# Designing an Antibody Fv Against a DUF2283 Domain: A Worked Example

The target is a DUF2283 domain-containing protein, a small fold from a family named for its unknown function. The sequence used here may be only one domain of the full protein.

Target sequence: MRIKLDPESNALHIRFAERPIVESEEVTKGLILDFDDQGRVVGLEILNVSEQFSPEDLQSIQEERPSFNKQD

The binder is an antibody Fv, a heavy variable domain (VH) paired with a light one (VL). Residues are numbered sequentially along each chain, not by an antibody scheme.

Starting design: VH: QVQLVESGGGLVKPGGSLRLSCAASGFTFSDYYMSWVRQAPGKGLEWVGRIKTKADSYTTDYAAPVKGRFTFSRDDSKNTLYLQMSSLKTEDTALYYCTTLDGVYDIFDDDSGYWGQGTLVTVSS VL: DIQMTQSPSSLSASVGDRVTITCRASQSVDMSLNWYQQKPGKAPKFLIYAATLLQGGVPSRFRGSGSGTDFTLTISSLQPEDFATYYCQQGKSRPSTFGQGTKVEIK

Computed backbone of the complex, before any changes:
């Protein structure tokens, strides 16, 4: 799972699977689901993310995931 | 190992031209926005501009002082960023860094925000 | 363009001190505020991104806080390797802009 923050658009992108995105649907204001060619969810996009999460919320997400890049 | 290596700096007279290069290695260059940041001797950091990826049609943004005089380009097959400078002024004298600072952030990536060591451009008569 | 104003422009501190640097944006930059450390003769080092997130390998004594227009970098216990110039930078709007820098010197 990859979580990316786009600072220019103020959006969070969560990728659950590497299968290509074929279609996207805004299911409610500021929440977009991404689908593969079989209609399975492969991603989530959260718009206006600074209005949905505090900086502390994002920091907590960073701290709770096991760090595969920091196994040292 | 990620590396960004700038080259092409030197001494040039006002009104002159210069082409800077930034050679990238150790990451998938074509996925990253690339930026130039400059620093005049003894001064702070100044953003010069950025060039996006193929997915964004390589669109560019420039700081006002350089707009119309500087042109960014990139060659993804050579992992190289270019800065073409023309109509150079003494105010353009600076150390020029290439960097990925304008990119999208991976919440868990330890190696985001890469910087080169810079190439010095001196514009003097 | 969004102006970034850092305070103070310089400070003197001793090892072990708590150091606070502020950055104010002329308009909201949401969470899109980064902090950099630069030592003489070196490239800037990415320290904090998105206001609060530590870059990998950055010691936990560094903390970023704030959102919108007012942001703070705090060093809870200053170490000898922390004497440097610190810059804030907004990534929300183009042209991207830096604060003027804060030089932290040994007392």
């Amino acid at each position: 799972m990859r979580i990316k923050l786009d600072p220019e658009s103020n959006a969070l992108h969560i990728r659950f699977a590497e299968r290509p995105i074929v279609e996207s649907e805004e299911v409610t204001k500021g929440l977009i689901l991404d689908f593969d060619d079989q209609g399975r969810v492969v991603g989530l996009e959260i718009l206006n993310v600074s209005e949905q999460f505090s900086p502390e919320d994002l920091q907590s997400i960073q701290e709770e995931r096991p760090s595969f890049n920091k196994q040292d | 190992q990620v590396q960004l290596v700038e080259s092409g700096g030197g001494l040039v007279k006002p009104g002159g031209s210069l082409r800077l290069s930034c050679a990238a290695s150790g990451f998938t260059f074509s996925d990253y926005y690339m930026s130039w940041v400059r620093q005049a001797p003894g001064k702070g950091l100044e953003w010069v501009g950025r060039i996006k990826t193929k997915a964004d049609s390589y669109t560019t943004d420039y700081a006002a002082p350089v707009k119309g005089r500087f042109t960014f380009s990139r060659d993804d097959s050579k992992n190289t960023l270019y800065l073409q400078m023309s109509s150079l002024k003494t105010e353009d004298t600076a150390l020029y860094y290439c960097t990925t600072l304008d990119g999208v952030y991976d919440i868990f990536d330890d190696d985001s925000g890469y910087w080169g060591q810079g190439t010095l451009v001196t514009v003097s008569s | 363009d969004i102006q970034m104003t850092q305070s103070p422009s310089s400070l003197s501190a001793s090892v072990g001190d708590r150091v606070t640097i502020t950055c104010r944006a002329s308009q909201s930059v949401d969470m899109s505020l980064n902090w950099y450390q630069q030592k003489p003769g070196k490239a800037p080092k990415f320290l904090i991104y998105a206001a609060t997130l530590l870059q990998g390998g950055v010691p936990s004594r560094f903390r970023g806080s704030g959102s919108g227009t007012d942001f703070t970098l705090t060093i809870s216990s200053l170490q000898p390797e922390d004497f440097a110039t610190y810059y804030c930078q907004q990534g929300k709007s183009r042209p991207s802009t830096f604060g003027q820098g804060t030089k932290v010197e040994i007392k």

The site combines three surfaces of the target. The first is an edge of strand, Arg2 to Asp6, where side chains alternate between charged and greasy. Next comes a turn containing Pro7 and Glu8, with Asn10 just beyond. The third is helical, running from Val49 and Ser50 through Pro55, Leu58 and Ile61 to Glu64, and ending in a loop at Arg65 to Ser67. In the starting design, CDR-H3 of VH lies along the strand, pairing backbone to backbone with the target's Ile3 and Leu5, while VL covers the turn and much of the helical surface. Arg50 of VH and Arg94 of VL both form salt bridges with the target's Glu8.

All of this is computed: the structures are models, and effects on binding are judged in silico from a model's view of the interface, not measured in a laboratory. Each trial edits the best design so far, called the template, and an edit is carried forward only if the new design ranks better.

## Trial 1: VL A50W

The edit A50W, in CDR-L2 of VL, is expected to help, and the new design becomes the template. Ala50 makes only slight contact with the target's Leu5. Trp50 packs against Leu5, Pro7, Asn10, Val49, Ser50 and Leu58, bridging strand, turn and helix. Met31 of VL gives up its own packing on Leu58. The likely reason for the gain is size: a broad aromatic side chain covers a largely nonpolar patch that alanine is too small to fill.

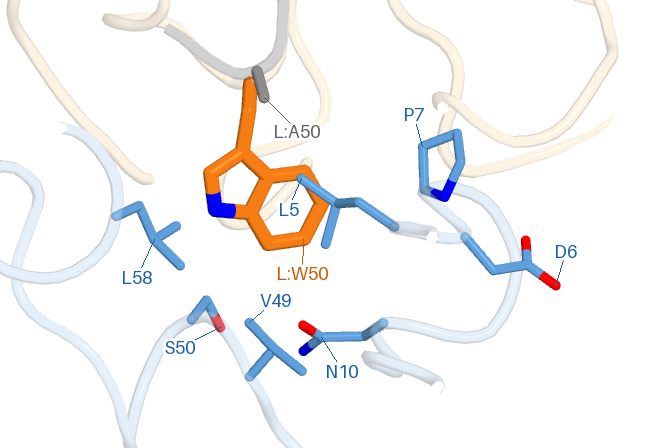
A50W in VL, with the old side chain gray, the new one orange and the target's Leu5, Asp6, Pro7, Asn10, Val49, Ser50 and Leu58 blue. Throughout, dashed lines are the polar contacts of just the one model drawn; the text follows the consensus of the predictions, so the two can differ.

## Trial 2: VH G103Y, I107M, F108I and VL M31L

Three edits in CDR-H3, G103Y, I107M and F108I, join M31L in CDR-L1, and the combination ranks worse; the template stays. Met107 keeps the backbone pairing with the target's Ile3 and the packing on Ile3, Leu5 and Ile61, and adds Leu58. Phe108 had packed on Ile3, Ile61, Glu64 and Arg65, whereas Ile108 reaches only Ile3. Tyr103 finds no lasting contact, Leu31 still packs on Ser50, and Ser32 of VL loses its packing on Pro7. Perhaps the smaller Ile108 gives up coverage and gains nothing in return, but four edits made together cannot be separated.

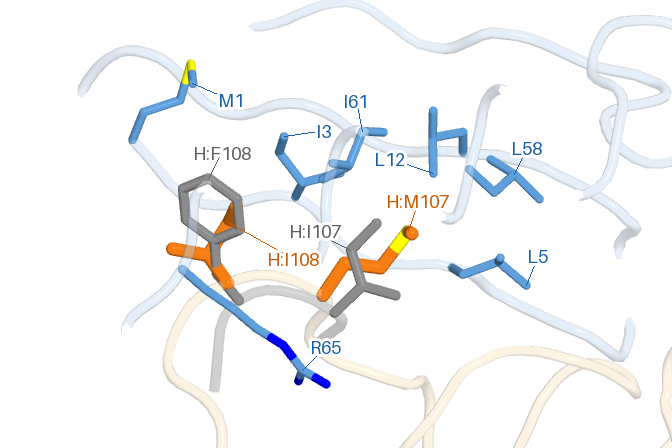
I107M and F108I in VH, with the target's Met1, Ile3, Leu5, Leu12, Leu58, Ile61 and Arg65.

## Trial 3: VL S32R

With S32R, a single edit in CDR-L1, predicted affinity falls, so Ser32 stays. The contacts do not explain why. Ser32 uses its side chain to hydrogen-bond to the backbone of the target's Pro7, and also packs on that residue. Arg32 does both and adds packing on Asn10. Elsewhere, Lys52 of VH gains a salt bridge with Glu8, and Tyr49 of VL packs on Leu5. A longer list of contacts is evidently no guarantee of a better rank.

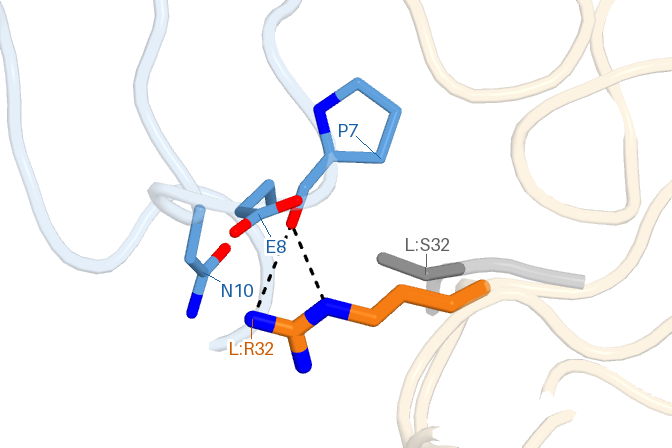
S32R in VL, with the target's Pro7, Glu8 and Asn10.

## Trial 4: VH V104I

V104I, alone in CDR-H3, leaves predicted affinity essentially unchanged, and the template keeps Val104. Both residues pack on the target's Lys4 and Asp6. The two side chains are nonpolar and differ by a single carbon, which probably accounts for the tie.

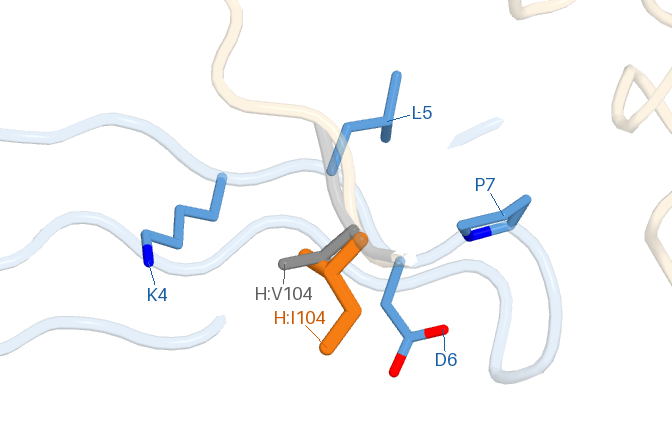
V104I in VH, with the target's Lys4, Leu5, Asp6 and Pro7.

## Trial 5: VH G103D, I107N and VL L54N, R94E

This trial combines G103D and I107N in CDR-H3 with L54N in CDR-L2 and R94E in CDR-L3. The result is a far poorer predicted binder, and the template is unchanged. The model finds no reliable placement for it, so only the old contacts can be read. Ile107 pairs with the backbone of the target's Ile3 and packs on Ile3, Leu5 and Ile61; the backbone of Leu54 hydrogen-bonds to Gln62 and Arg65; Arg94 forms a salt bridge with Glu8. R94E probably contributes to the loss, since it sets a negative charge where a positive one had faced Glu8, but the other edits may matter as much.

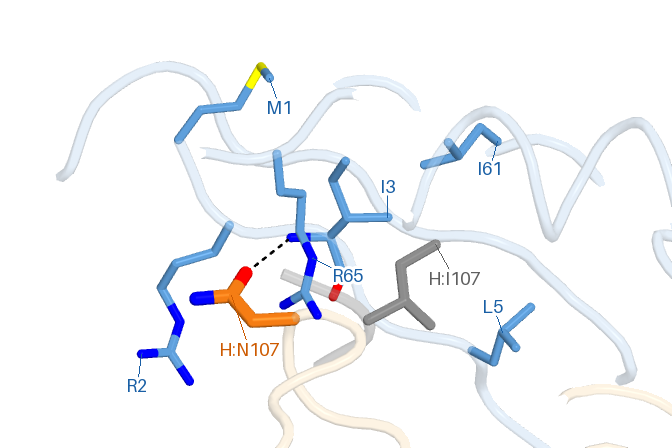
I107N in VH, with the target's Met1, Arg2, Ile3, Leu5, Ile61 and Arg65.

## Trial 6: VH V104D and VL S32Y, W50A, L53I

V104D in CDR-H3 is tried with S32Y in CDR-L1 and with W50A and L53I in CDR-L2. Together they are expected to hurt, and none is kept. The whole pose shifts. Tyr32 packs on the target's Leu5, Pro7 and Asn10 and hydrogen-bonds to Asn10, and Ile53 holds the same three helix residues as Leu53: Leu58, Gln59 and Gln62. Ala50, however, loses nearly all that Trp50 covered, Ile107 of VH no longer packs on Leu5 or Ile61, and Tyr49 of VL drops its hydrogen bond to Gln62. Asp104 also sits close to the target's Asp6, and repulsion between these like charges may be part of the cost.

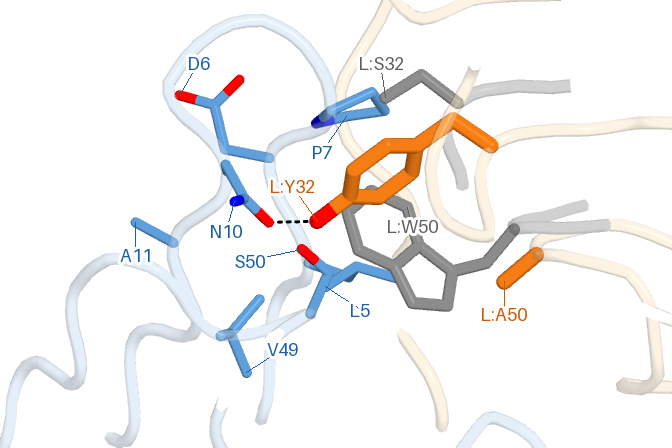
W50A and S32Y in VL, with the target's Leu5, Asp6, Pro7, Asn10, Ala11, Val49 and Ser50.

## Trial 7: VL D30T

The lone edit D30T, in CDR-L1, makes no real difference to the ranking, and Asp30 remains in the template. Before and after, the residue only grazes the target's Asn10 and Ser50. With so little contact at stake, the loss of a negative charge appears to matter little here.

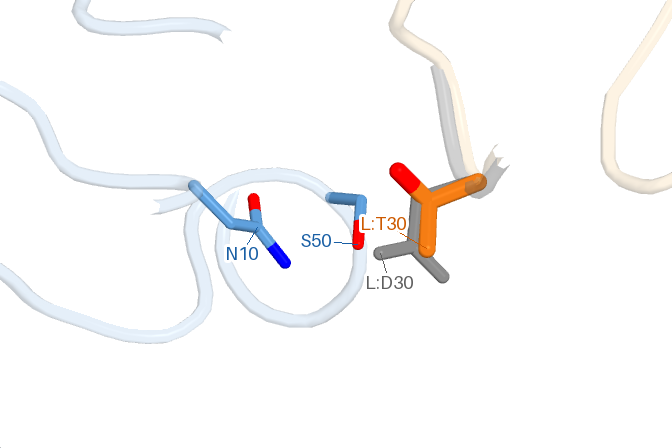
D30T in VL, with the target's Asn10 and Ser50.

## Trial 8: VH V104I and VL D30S, W50A, K92R

V104I returns in VH, alongside D30S, W50A and K92R in the three CDRs of VL. The combined design is expected to be a weaker binder, so the template stands. Ile104 matches Val104's contacts, and Ser30 is as peripheral as Asp30. Arg92 gains a side-chain hydrogen bond to the backbone of the target's Glu8, and Met31 and Thr52 of VL pick up contacts at Pro55, with Met31 also reaching Leu58. Against this, Ala50 leaves most of Trp50's patch bare, and Ile107 of VH loses Ile61. The lost aromatic surface is the likeliest cause, as trial 1 tested the reverse edit alone.

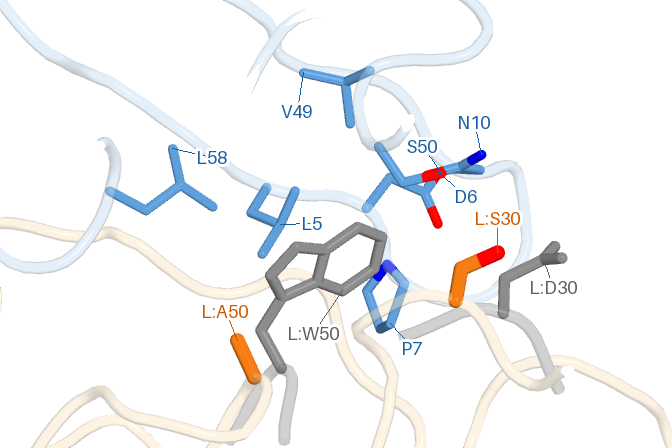
W50A and D30S in VL, with the target's Leu5, Asp6, Pro7, Asn10, Val49, Ser50 and Leu58.

## Trial 9: VL G91N, K92M

G91N and K92M, neighbors in CDR-L3, together rank level with the template, which is retained. Gly91 and Lys92 both lie at the margin of the target's Pro7 and Glu8. Asn91 now packs on Pro7, while Met92 stays as marginal as the lysine. Lys92 forms no salt bridge in the template, which may be why losing its charge costs nothing visible.

## Trial 10: VH Y105F and VL L54F

Y105F in CDR-H3 and L54F in CDR-L2 leave the predicted affinity about where it was, and neither is carried forward. Phe105 keeps the backbone pairing with the target's Leu5 and the packing on Pro7, but no longer packs on Leu5, a contact that Tyr49 of VL picks up. The backbone of Phe54 still bonds to Gln62, though not to Arg65. Tyr105's hydroxyl makes no listed contact with the target, so its removal would be expected to cost little.

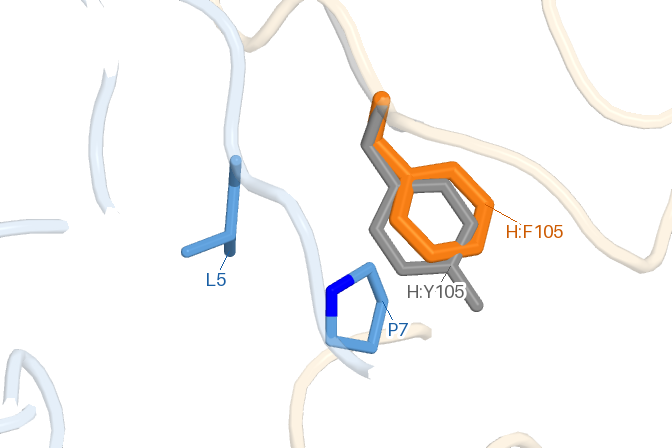
Y105F in VH, with the target's Leu5 and Pro7.

## Trial 11: VH D106Q

D106Q, a single edit in CDR-H3, is a poorer predicted binder, and Asp106 stays. In this template Asp106 lies near the target's Arg2, Ile3 and Lys4 without firm contact. Gln106 actually packs on Lys4, while the neighboring Ile107 loses Ile61. Charge offers a plausible reason: aspartate is negative beside two basic residues, and glutamine is neutral.

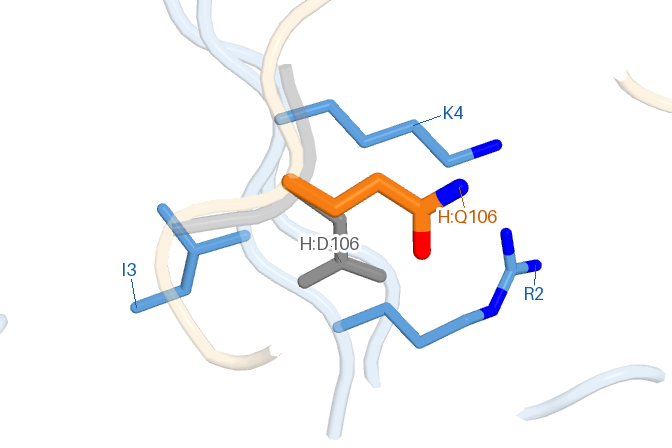
D106Q in VH, with the target's Arg2, Ile3 and Lys4.

## Trial 12: VH I107L, F108Q and VL D30T, L54F

I107L and F108Q in CDR-H3 are combined with D30T and L54F in VL. Predicted affinity rises, and all four edits enter the template. Leu107 keeps the backbone pairing with the target's Ile3 and the packing on Leu5 and Ile61. Gln108 packs on less of the target than Phe108 did, but its side chain hydrogen-bonds to the backbone of Ile3. Phe54 retains the backbone bonds to Gln62 and Arg65, Thr30 remains peripheral, and Asp110 of VH now packs on Ser67. The polar bond that Gln108 makes, and phenylalanine's side chain cannot, may help. D30T was neutral alone in the earlier template, but no trial isolates the other three.

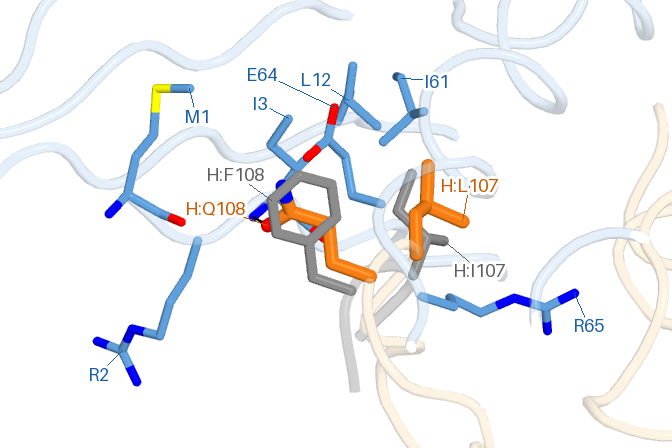
I107L and F108Q in VH, with the target's Met1, Arg2, Ile3, Leu12, Ile61, Glu64 and Arg65.

## Trial 13: VH R50F, Y105A, L107P, D109Y

All four edits fall in VH: R50F in CDR-H2, and Y105A, L107P and D109Y in CDR-H3. The design ranks far worse, leaving the template as it was. No dependable pose emerges, so the new contacts are unknown. At risk are Arg50's salt bridge with the target's Glu8, the backbone pairings of residues 105 and 107 with Leu5 and Ile3, and Leu107's packing on Leu5 and Ile61. Replacing Arg50 with an uncharged phenylalanine removes one partner of that salt bridge, a probable but unproven contributor.

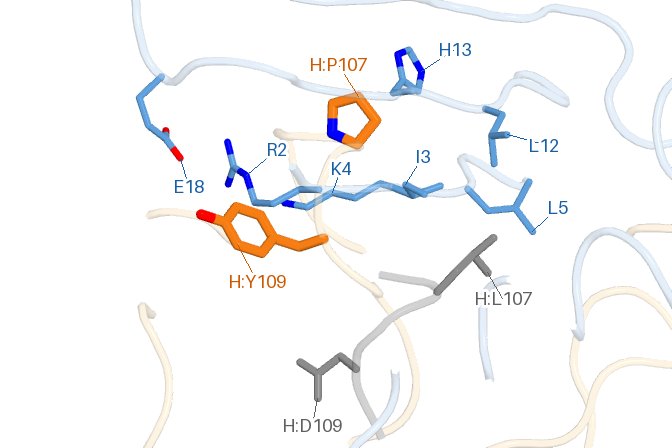
L107P and D109Y in VH, with the variant laid onto the earlier design's pose, near the target's Arg2, Ile3, Lys4, Leu5, Leu12, His13 and Glu18.

## Trial 14: VH G103E, V104E, Q108F and VL W50A

G103E, V104E and Q108F in CDR-H3 accompany W50A in CDR-L2, and the set is expected to hurt; the template holds. Phe108 packs on the target's Ile3 and Arg65 but gives up Gln108's hydrogen bond. Ala50 abandons most of the patch under Trp50, Glu103 settles on nothing, and Asp110 of VH loses its contacts with Ser67. Small gains by Met31 and Arg94 of VL do not offset this. Glu104, like Asp104 in trial 6, brings a negative charge close to Asp6, which is probably unfavorable.

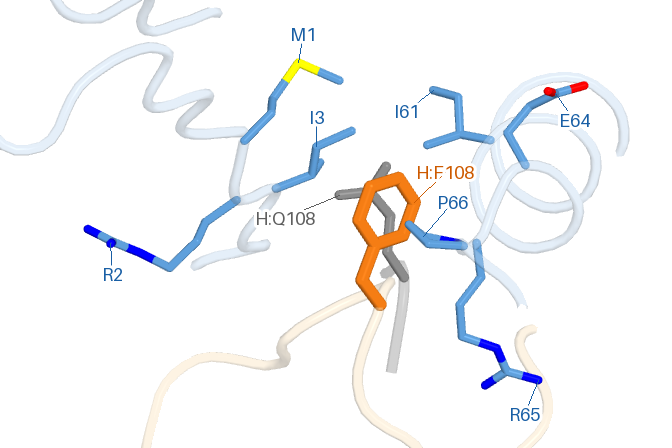
Q108F in VH, with the target's Met1, Arg2, Ile3, Ile61, Glu64, Arg65 and Pro66.

## Trial 15: VH V104I and VL Q55D

V104I in CDR-H3 and Q55D in CDR-L2 give a better predicted binder, and both join the template. The contacts at the edited positions hardly change: Ile104 packs on the target's Lys4 and Asp6 as Val104 did, and residue 55 only skims Arg65. Asp55 may gain from its negative charge near that arginine, but the contact is too light to be sure. V104I alone was neutral in an earlier template, and Q55D has not been tested by itself.

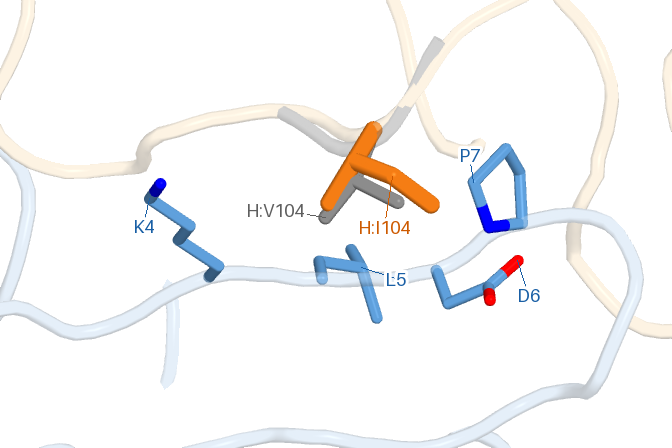
V104I in VH, with the target's Lys4, Leu5, Asp6 and Pro7.

## Trial 16: VH G103R, L107K and VL Y49F, F54A

G103R and L107K in CDR-H3 are paired with Y49F, in the VL framework, and F54A in CDR-L2. Predicted affinity falls sharply, and the template is kept. The modelled complex is too uncertain to show new contacts. In the template, Leu107 packs on the target's Leu5 and Ile61, Tyr49 hydrogen-bonds to Gln62, and the backbone of Phe54 bonds to Gln62 and Arg65. Lysine's charge is a poor match for the greasy surface under Leu107, which may explain part of the drop.

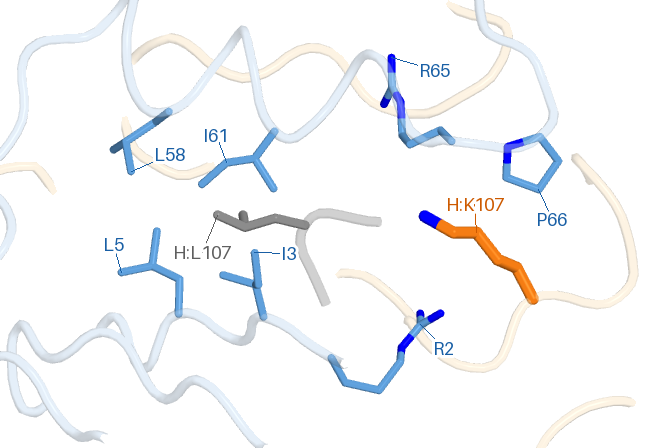
L107K in VH, with the variant laid onto the earlier design's pose, near the target's Arg2, Ile3, Leu5, Leu58, Ile61, Arg65 and Pro66.

## Trial 17: VH L107W and VL F54E, K92H, R94Y

L107W in CDR-H3 is joined by F54E in CDR-L2 and by K92H and R94Y in CDR-L3. The result is expected to be a much weaker binder, and nothing is carried forward. Again the model commits to no clear pose. In the template, the side chain of Lys92 hydrogen-bonds to the backbone of the target's Glu8, and Arg94 packs on Glu8 and forms a salt bridge with it. Tyrosine at 94 lacks the positive charge for that bridge, a likely part of the loss, though the other edits could also contribute.

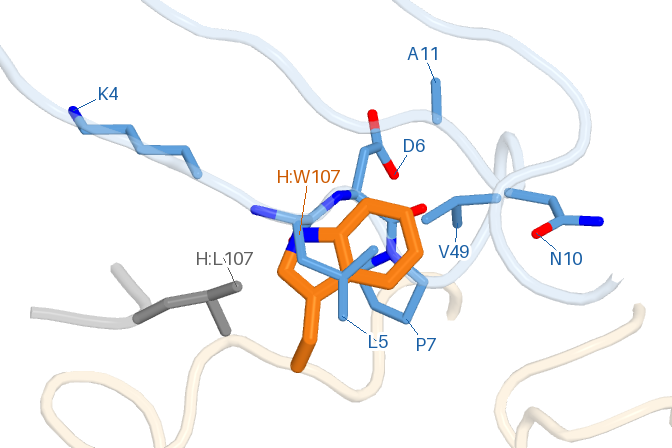
L107W in VH, with the variant laid onto the earlier design's pose, near the target's Lys4, Leu5, Asp6, Pro7, Asn10, Ala11 and Val49.

## Trial 18: VH D106E, Q108F and VL T52V, R94S

D106E and Q108F in CDR-H3 are combined with T52V in CDR-L2 and R94S in CDR-L3. The design ranks far worse, and the template stands. Glu106 keeps the salt bridge with the target's Arg2 and adds one with Lys4, and Val52 preserves Thr52's contacts. Phe108 packs on Met1, Ile3, Glu64 and Arg65 but loses Gln108's hydrogen bonds to Ile3 and Glu64. Asp110 of VH loses its salt bridge with Arg65. Ser94, small and uncharged, no longer holds Glu8, a plausible source of harm even though Lys52 of VH gains a salt bridge there.

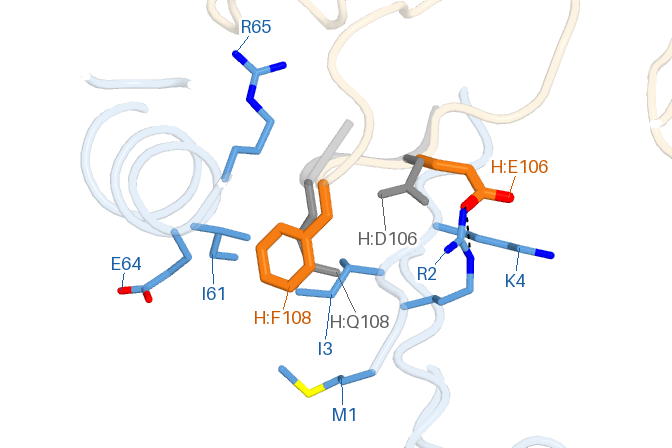
Q108F and D106E in VH, with the target's Met1, Arg2, Ile3, Lys4, Ile61, Glu64 and Arg65.

## The Final Design

The best design overall is the one made in trial 15, and it ranks far better than the starting design. It carries V104I, I107L and F108Q in VH, and D30T, A50W, L54F and Q55D in VL.

Final design: VH: QVQLVESGGGLVKPGGSLRLSCAASGFTFSDYYMSWVRQAPGKGLEWVGRIKTKADSYTTDYAAPVKGRFTFSRDDSKNTLYLQMSSLKTEDTALYYCTTLDGIYDLQDDDSGYWGQGTLVTVSS VL: DIQMTQSPSSLSASVGDRVTITCRASQSVTMSLNWYQQKPGKAPKFLIYWATLFDGGVPSRFRGSGSGTDFTLTISSLQPEDFATYYCQQGKSRPSTFGQGTKVEIK

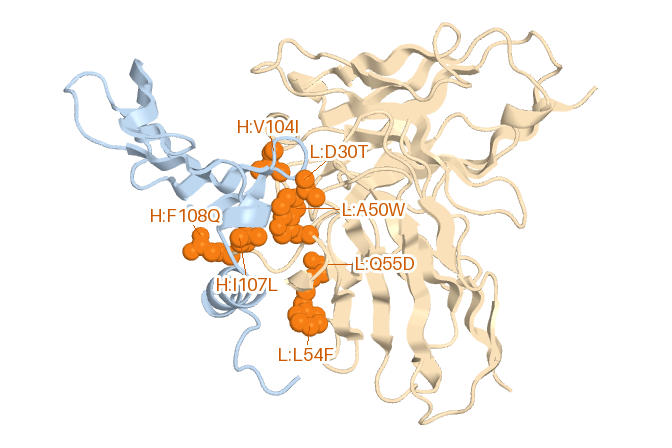
The whole final complex, with the target pale blue, the binder pale orange and the side chains that differ from the starting design shown as orange spheres.

## What This Target Wants From a Binder

The clearest preference is at VL 50, where the predictions favor a large aromatic residue over the target's Leu5, Pro7, Asn10, Val49 and Ser50. Tryptophan helps there when tested alone, and every group that reverts it to alanine ranks worse.

Along the target's strand, the predictions favor a CDR-H3 that matches each neighbor in turn. VH 104 suits a compact nonpolar residue, with valine and isoleucine equivalent when compared directly. Acids there, beside Asp6, appear only in groups that rank worse. VH 106 favors aspartate near Arg2 and Lys4: neutral glutamine is worse alone, and glutamate occurs only in a group that falls far. VH 107 seems to want an aliphatic side chain against Leu5 and Ile61. Leucine belongs to a successful group, while asparagine, proline, lysine and tryptophan each appear in groups that fail badly. At VH 108, glutamine is favored for its hydrogen bonds, since groups that restore phenylalanine rank worse. The evidence at 107 and 108 always comes from combined edits.

At the turn, the predictions favor positive charge facing Glu8. Replacing VL Arg94 with glutamate, tyrosine or serine coincides with a large loss each time, and so does replacing VH Arg50 with phenylalanine, though never in isolation. VL 32 is best left as a small serine bonded to the backbone of Pro7; arginine is worse there alone, for reasons the contacts do not show.

Other positions are more forgiving. VL 30 accepts threonine without penalty, and VL 91 and 92 tolerate asparagine and methionine together. VL 54 accepts phenylalanine, and its listed contacts come from its backbone, but asparagine, alanine and glutamate there all appear in groups that fall far. VH Gly103 is also best left alone, as every group that replaces it ranks worse, though none tests it singly.

The predictions therefore favor broad aromatic cover at VL 50, aliphatic and polar residues placed to match the strand, and charges opposite to those of the target. They advise against acids near Asp6, loss of the arginines facing Glu8, and polar or charged substitutions at VH 107. Whether the final design truly binds remains for experiment to decide.